Designing a minibinder against a cupin domain

How does a small protein hold on to a surface where acids, bases and greasy side chains sit side by side? Every charge it buries has to give up water, and a group that suits one neighbour may repel the next. That is the problem posed by our target, a cupin domain-containing protein from Actinomycetota. The structures and outcomes we discuss come from a structural model, so they are plausible predictions that no measurement has checked.

Here is the target: MHHLNVAACEFEYDDSDPAGYRCGVVRAGALLAAKETAIKLYEIPPGESLCPYHYEYAEEWLFVIEGEVAVRTPDGEQGVRSGALVCFSAGPDGAHKLTNRSAQPSRVILFSSSREPAIAVYPDSDKIGVWPGDDRDSVMLRRSDGDVPYYDGEV

And here is the starting binder, 71 residues long: MRYDDLTPEEKEAVRQGDSRPLLRRILEFLREAREENRESGTLESPYSRLSKEERKVLKKHGYGKHSKRNF

Backbone model:
């Protein structure tokens, strides 16, 4: 049995991440050999955001280990601090974006199922991502480019 | 390296901007490496073994650090 101390982790940064989304990660699910759930720890530097504003069709949980993070939802933006636990519902009402607007790093856990088929919708950029489980059929689409009638192209 | 495993046709597709052939090889590598680590008891993410270019392909297709896949 292996374990991680979520209060004392070394976060990995990736230089290829775009500005505004440069966060450190600990891939806890991979390190601990999780199969059905995904757990990742993140360090969000001041001014950075974790993910673009999005929702999925699975529940996602946020726990704030240390510091604070601003959480944008359909209801507006609200700050949460160390010890906060939040559930983002499946569907549009669970849309969220996490941003560190403080002067100190924040550290969080994100937890969800790792099941496929999986869908994410990105309202700010009009995108939909689909990961069916067969990578031949995975797509990231601009929704305005692809909303076609059901029988279009059929014979 | 994963690029080197592509067929000439696949390499040409990648050079013309179609990253799908490379994506499939990266995902196959990650799956296999995870199984090897599980069997050997190695505490390592296979993601660390990817080049920067390979990581960009993952991110382009939504398999970046926020992916629900355990790699």
């Amino acid at each position: 049995m292996h374990h991680l101390n979520v209060a004392a982790c070394e976060f990995e940064y990736d230089d290829s991440d775009p500005a505004g989304y440069r966060c450190g990660v600990v891939r806890a699910g991979a390190l601990l050999a999780a199969k059905e759930t995904a757990i990742k720890l993140y360090e969000i530097p001041p001014g950075e955001s974790l993910c673009p504003y999005h929702y999925e069709y699975a529940e996602e949980w946020l726990f704030v280990i240390e510091g604070e993070v601003a959480v944008r939802t359909p209801d507006g933006e609200q700050g949460v601090r160390s010890g906060a636990l939040v559930c983002f519902s499946a569907g549009p009402d669970g849309a969220h974006k996490l941003t560190n607007r403080s002067a100190q790093p924040s550290r969080v856990i994100l937890f969800s199922s790792s099941r496929e088929p999986a869908i994410a919708v990105y309202p700010d950029s009009d995108k939909i991502g689909v990961w069916p489980g067969d990578d031949r059929d995975s797509v990231m689409l601009r929704r305005s480019d692809g909303d076609v009638p059901y029988y279009d192209g059929e014979v | 390296m994963r690029y080197d495993d592509l067929t000439p046709e696949e390499k040409e597709a990648v050079r013309q901007g179609d990253s799908r052939p490379l994506l499939r090889r990266i995902l196959e590598f990650l799956r296999e490496a995870r199984e090897e680590n599980r069997e050997s008891g190695t505490l390592e993410s296979p993601y660390s073994r990817l080049s920067k270019e390979e990581r960009k392909v993952l991110k382009k297709h939504g398999y970046g650090k926020h992916s629900k896949r355990n790699f």

The binder meets the target with its second and third helices, the loop connecting them, and its C-terminal tail. Edits are always to the binder, and each variant is built on, and compared with, the best design so far.

1. We begin with R20T, R34D, K52E and K65Y. On the second helix, R20 and R34 hydrogen-bond to the target backbone at S138 and A34; on the third, K52 pairs with target D15. In the tail, K65 forms a salt bridge with target D17 and also contacts Y21, V25, K40 and Y42. Together, the edits are predicted to weaken binding greatly. No reliable pose emerges, so we cannot inspect new contacts. Removing so much positive charge near target acids is a plausible cause, but no single edit can be blamed.

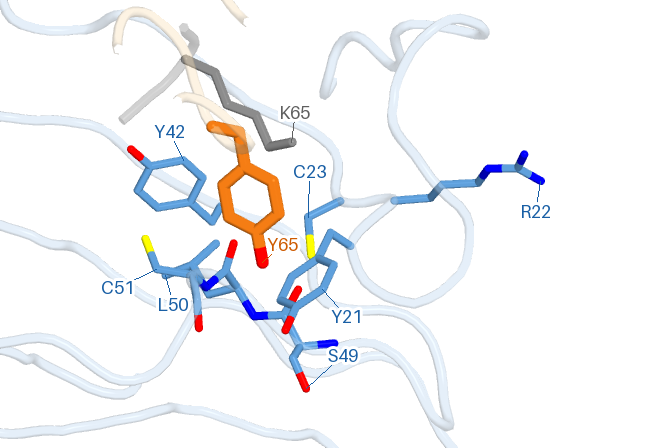
K65Y laid onto the earlier pose, with the old side chain gray, the new one orange, and target residues including Y21, Y42 and L50 blue. Each close-up shows one of several predicted models, with close polar atoms joined by dashes; the text counts only contacts that most of the models share.

2. Still on the starting design, take K65L and F71Y. The tail's K65 pairs with target D17, while F71, at its tip, only grazes target R27 and A30. Predicted binding is far weaker, and the binder's placement is uncertain. Leucine cannot make the lysine's salt bridge, which may be the trouble, although F71Y could contribute.

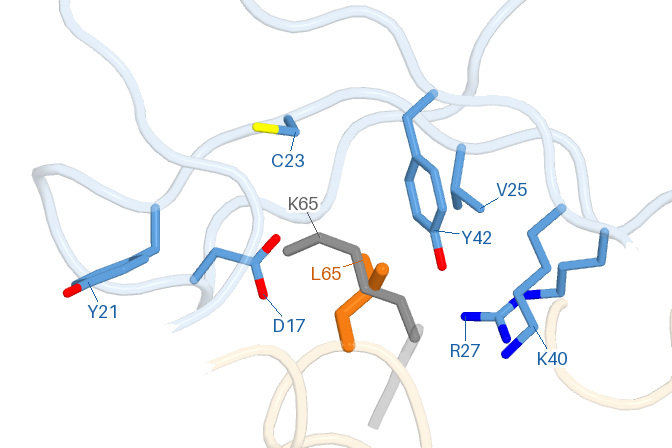
K65L laid onto the earlier pose, among target D17, Y21, K40 and Y42.

3. Now consider R55E, on the third helix, with F71D. Both old residues make only glancing contact, R55 with target D14 and F71 with target R27 and A30. This pair is predicted to weaken binding sharply, again leaving no trustworthy pose. The old contacts hardly explain so large a loss, though repulsion from the target's acidic D14 to D17 loop is possible.

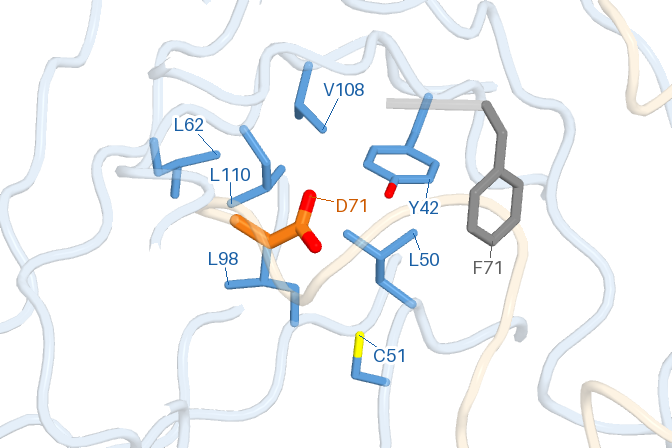
F71D laid onto the earlier pose, with target Y42, L50, C51 and L110.

4. E44K reverses a charge in the connecting loop, where the glutamate just brushes target L31. Predicted binding is essentially unchanged, so we keep the starting design. The lysine brushes L31 in the same way, suggesting that this side chain has little to do at the interface.

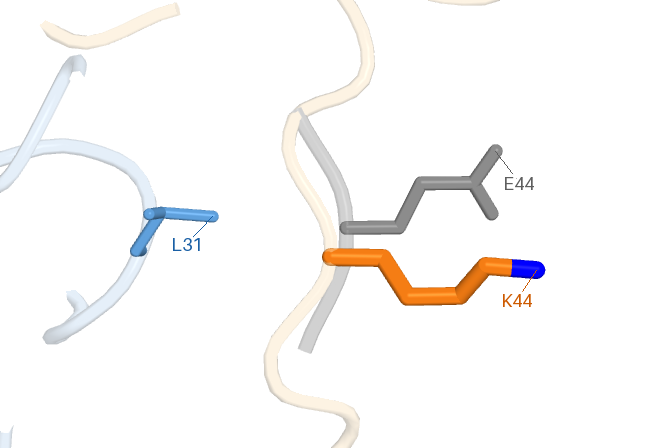
E44K beside target L31.

5. R69Q replaces a tail arginine that forms salt bridges with target E116 and D135. The edit is predicted to strengthen binding, and this becomes the best design so far. Glutamine hydrogen-bonds to E116. Elsewhere, binder R38 takes over from R34 in bonding to the backbone of target A34, and no longer sits charge to charge with target K35. Perhaps the old salt bridges do not repay the cost of stripping water from the arginine.

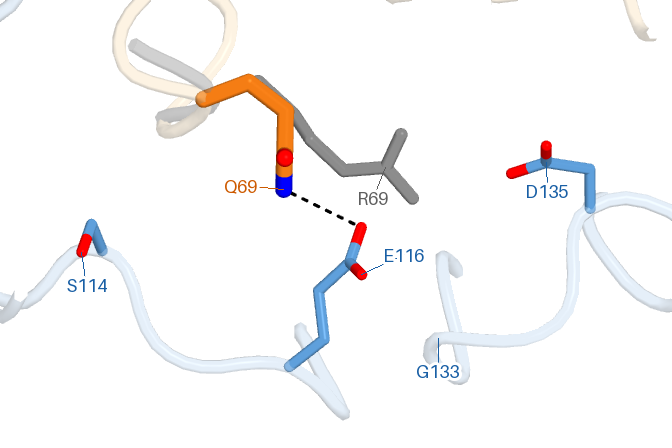
R69Q with target S114, E116 and D135.

6. Next come H61F and K68H. H61, on the third helix, bonds through its backbone to target W131, while K68 in the tail pairs with target E56 and E60 and contacts S112. Binding is predicted to strengthen, and we carry both edits forward. F61 retains the backbone bond. H68 lies against target S114, E116, A118 and W131 and hydrogen-bonds to E116. A polar ring may suit that mixed patch, although we cannot separate the two edits.

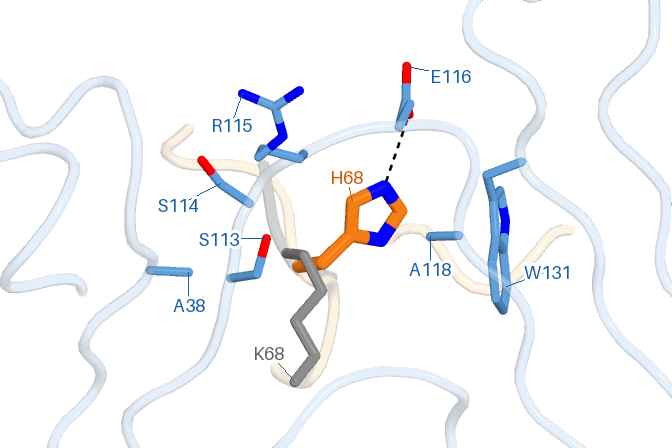
K68H among target S114, E116, A118 and W131.

7. What about Y47R with N70Y? In the connecting loop, Y47 rests on target R27. In the tail, N70 fits against target G29, A34 and A38 and bonds to the backbone of A34 and T37. The prediction is weaker binding, so neither edit stays. R47 gains a salt bridge to target D14 but brings its charge close to R27, and Y70 loses the T37 bond. Either the repulsion or the bulkier ring could be responsible.

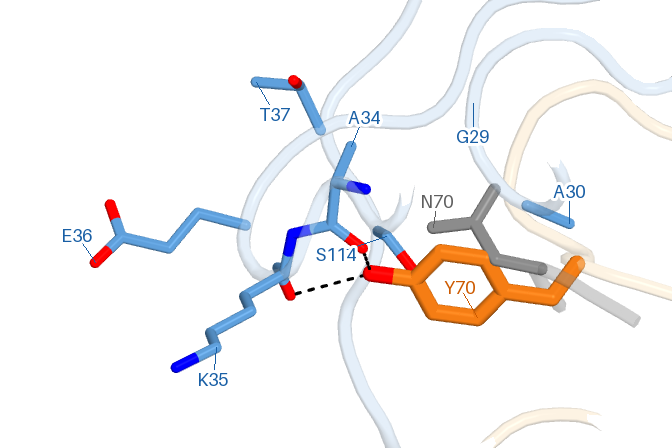
N70Y near target G29, A30, A34 and T37.

8. E44M and G64W change two loop residues that scarcely reach the target, E44 at its L31 and G64 at its R27. The variant is predicted to weaken binding and is set aside. M44 remains peripheral, whereas W64 spreads over target D14, D17, V25 and R27 and hydrogen-bonds to D17. Meanwhile, binder K65 loses its salt bridge to that aspartate. The tryptophan may be gaining contacts at its neighbour's expense.

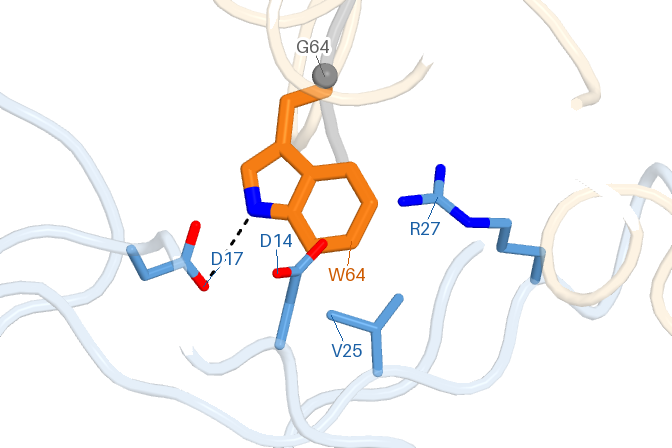
G64W with target D14, D17, V25 and R27.

9. Here we have R24L, L43M, F61Y and Q69D. R24, on the second helix, lies against the like-charged target R136, and L43, in the connecting loop, touches target H2. F61 bonds to target W131, and Q69 to target K40 and E116. The combination is predicted to strengthen binding, giving a new best design so far. L24 rests on target D135 and R136 without repulsion, and M43 extends across target H2, L4 and L31. Y61 keeps its backbone bond, and D69 forms a salt bridge with K40. Better charge matching and nonpolar packing probably help, in unknown shares.

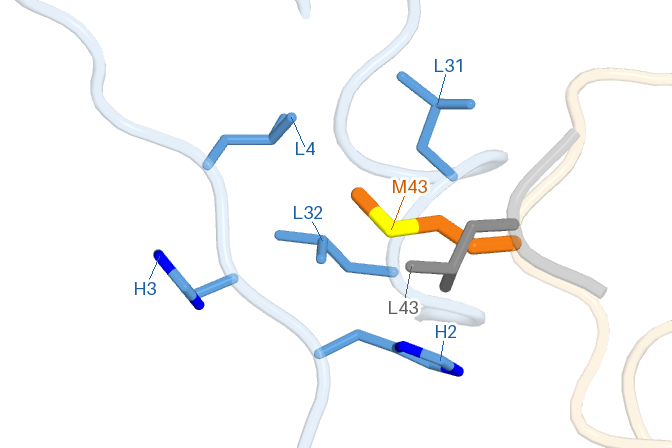
L43M among target H2, L4 and L31.

10. L27F alters a second-helix leucine resting on target D135, and M43K alters the methionine spanning target H2, L4 and L31. Predicted binding weakens steeply, and both edits are dropped. F27 still meets D135, but K43 finds no lasting partner, and binder G41 loses its backbone bond to H2. The likelier culprit is a charge placed at a leucine-rich patch, though the larger ring may also matter.

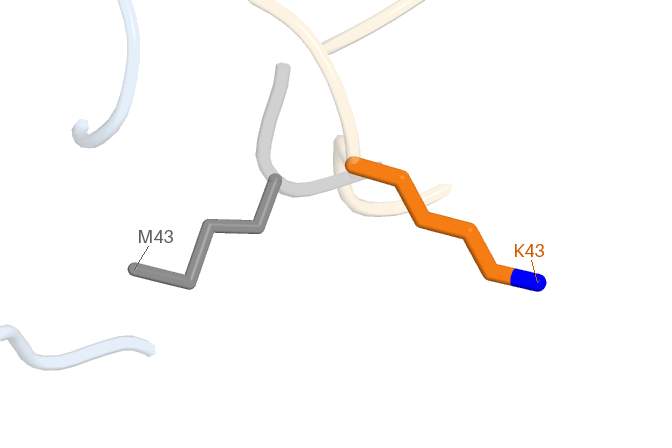
M43K, with the old binder laid onto the new pose and no target residue near enough to draw.

11. R34I and R38I both sit on the second helix. R34 has no persistent contact, while R38 leans on target A33 and K35 and bonds to the backbone of A34. These edits are predicted to strengthen binding, and we keep both. I38 preserves the packing, and I34 still has no steady partner. Less positive charge near K35 may help, but the contacts do not clearly explain the gain.

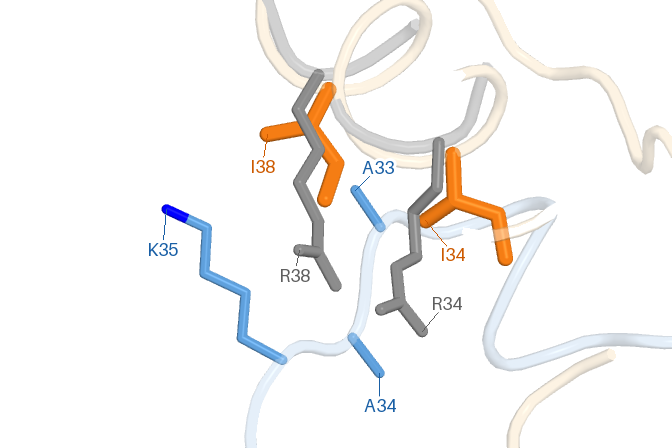
R38I and R34I with target A33, A34 and K35.

12. Turn to Y61F and Y63R. Y61 makes its backbone bond to target W131; Y63, early in the tail, lies against target W131 and S138 and hydrogen-bonds to the serine. Binding is expected to weaken, so the tyrosines stay. F61 keeps its bond, and R63 touches W131 and pairs with target E116 and D135 but lets go of S138. Those salt bridges may be a poor exchange for the tyrosine's fit.

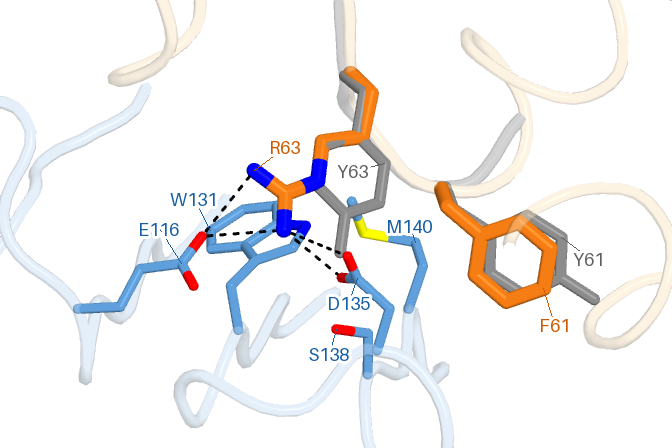
Y63R and Y61F near target E116, W131, D135 and S138.

13. This variant combines Y47R, Y63V, S67T and F71Y. Y47 contacts target D14 and R27, and Y63 target W131 and S138. In the tail, S67 skims target A38 and K40, and the backbone of F71 bonds to target R27. The set is predicted to weaken binding and is not kept. T67 gains contacts with target E60, L110 and S112, and Y71 retains the backbone bond. However, R47 faces the positive R27, and V63 hardly reaches W131. Losing the rings at 47 and 63 plausibly outweighs the gains.

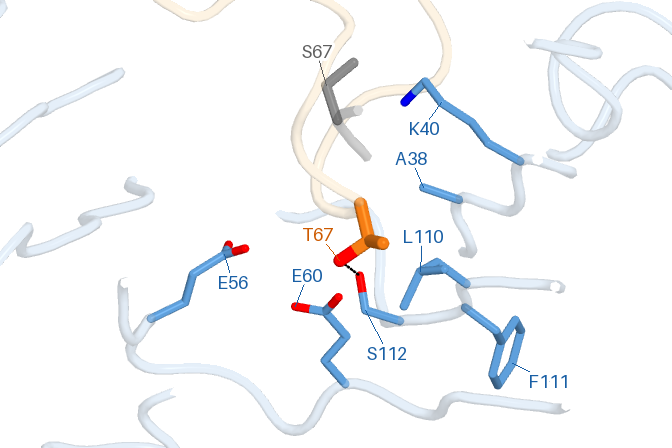
S67T, with the old binder laid onto the new pose, near target E60, L110 and S112.

14. Back on the second helix, we try R20Y and R31Q. R20 bonds to the target backbone at R136 and S138, and R31 pairs with target D135. Weaker binding is predicted, and the arginines remain. Y20 keeps the S138 bond and rests on R136, while Q31 loses steady contact. The missing salt bridge or the missing backbone bond could account for this.

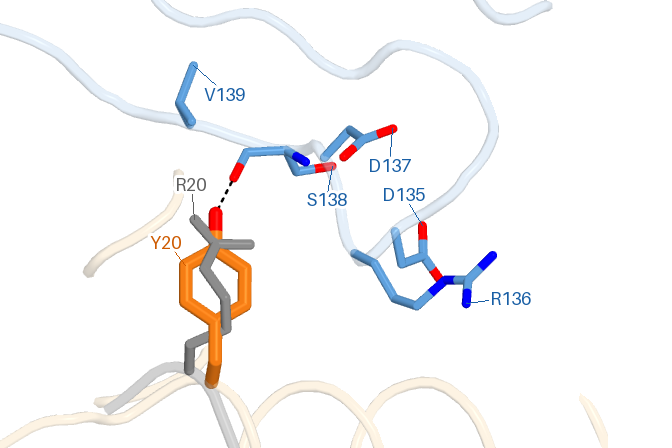
R20Y beside target D135, R136 and S138.

15. Now take R55N and K65Q. At this stage R55 pairs with target D14, while K65 pairs with target D17 and bonds to Y21, K40 and Y42. The edits are predicted to weaken binding severely, and we discard them. N55 only grazes D14, and Q65 is left with a faint touch on target C51. It seems that neutral amides cannot stand in for positive charges along this acidic loop.

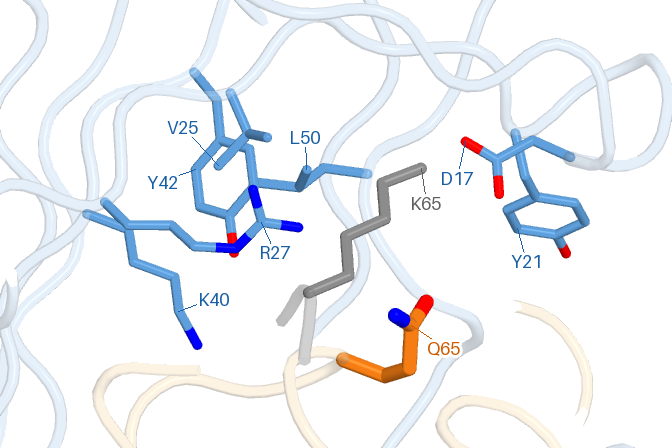
K65Q with target D17, Y21, K40 and Y42.

16. Consider E44W, K59R, G64D and K65E. E44 brushes target A30 and L31, and the backbone of G64 bonds to target R27. K59, on the third helix, engages target D14, S16 and D17, and K65 also pairs with D17. Predicted binding is much weaker, so the best design so far stands. W44 stays peripheral, R59 preserves the lysine's contacts, and D64 pairs with target R27 and K40. But E65 loses all its predecessor's bonds, which makes charge reversal beside D17 the leading suspect.

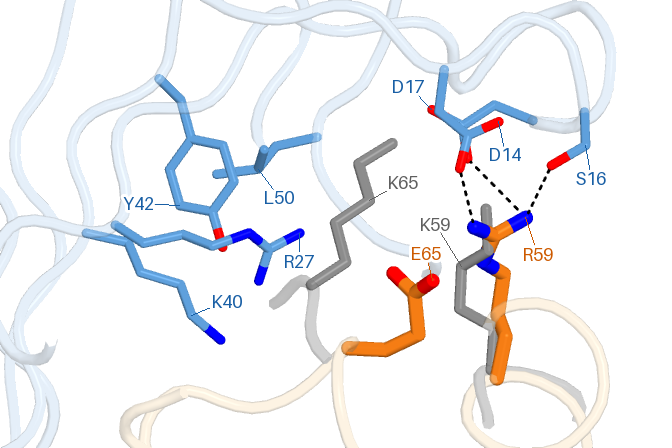
K65E and K59R with target D14, S16, D17 and K40.

The best design overall is variant 11, which is predicted to bind far more strongly than the start. It carries R24L, R34I, R38I, L43M, H61Y, K68H and R69D.

Its sequence is: MRYDDLTPEEKEAVRQGDSRPLLLRILEFLREAIEENIESGTMESPYSRLSKEERKVLKKYGYGKHSHDNF

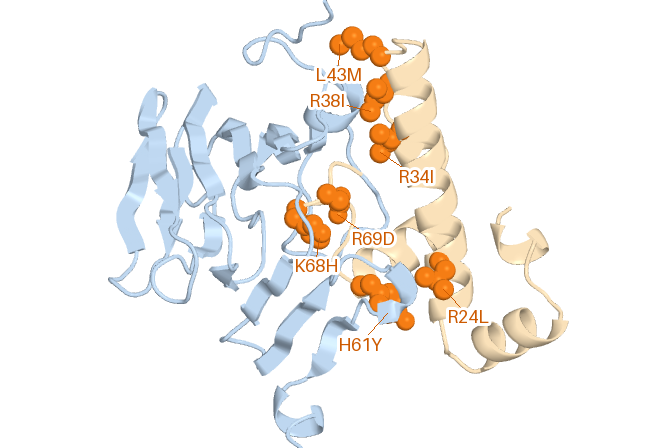
The whole final complex, with the target pale blue, the binder pale orange, and side chains that differ from the start as orange spheres.

So what does this target want? Most edits come in groups, so individual preferences are inferences. Along the target's D14 to D17 loop, the predictions favor positive binder residues: R55, K59 and especially K65, since every variant replacing that lysine fares far worse. Around target D135 to S138, they favor binder R20 and R31 for polar bonds, with uncharged leucines at 24 and 27.

Elsewhere on the binder, they favor methionine at 43 against the target's leucines, isoleucines at 34 and 38, and tyrosines at 47 and 63 that both pack and hydrogen-bond. The tail does best in the predictions with glycine at 64, histidine at 68 beside target W131, aspartate at 69 facing target K40, and asparagine at 70 bonding to the target backbone. They argue against positive charge beside target R27, K35 or R136, against lysine at binder position 43, and against large rings at 64 or 70. Above all, they favor keeping a well-matched contact over trading it for extra salt bridges or bulk.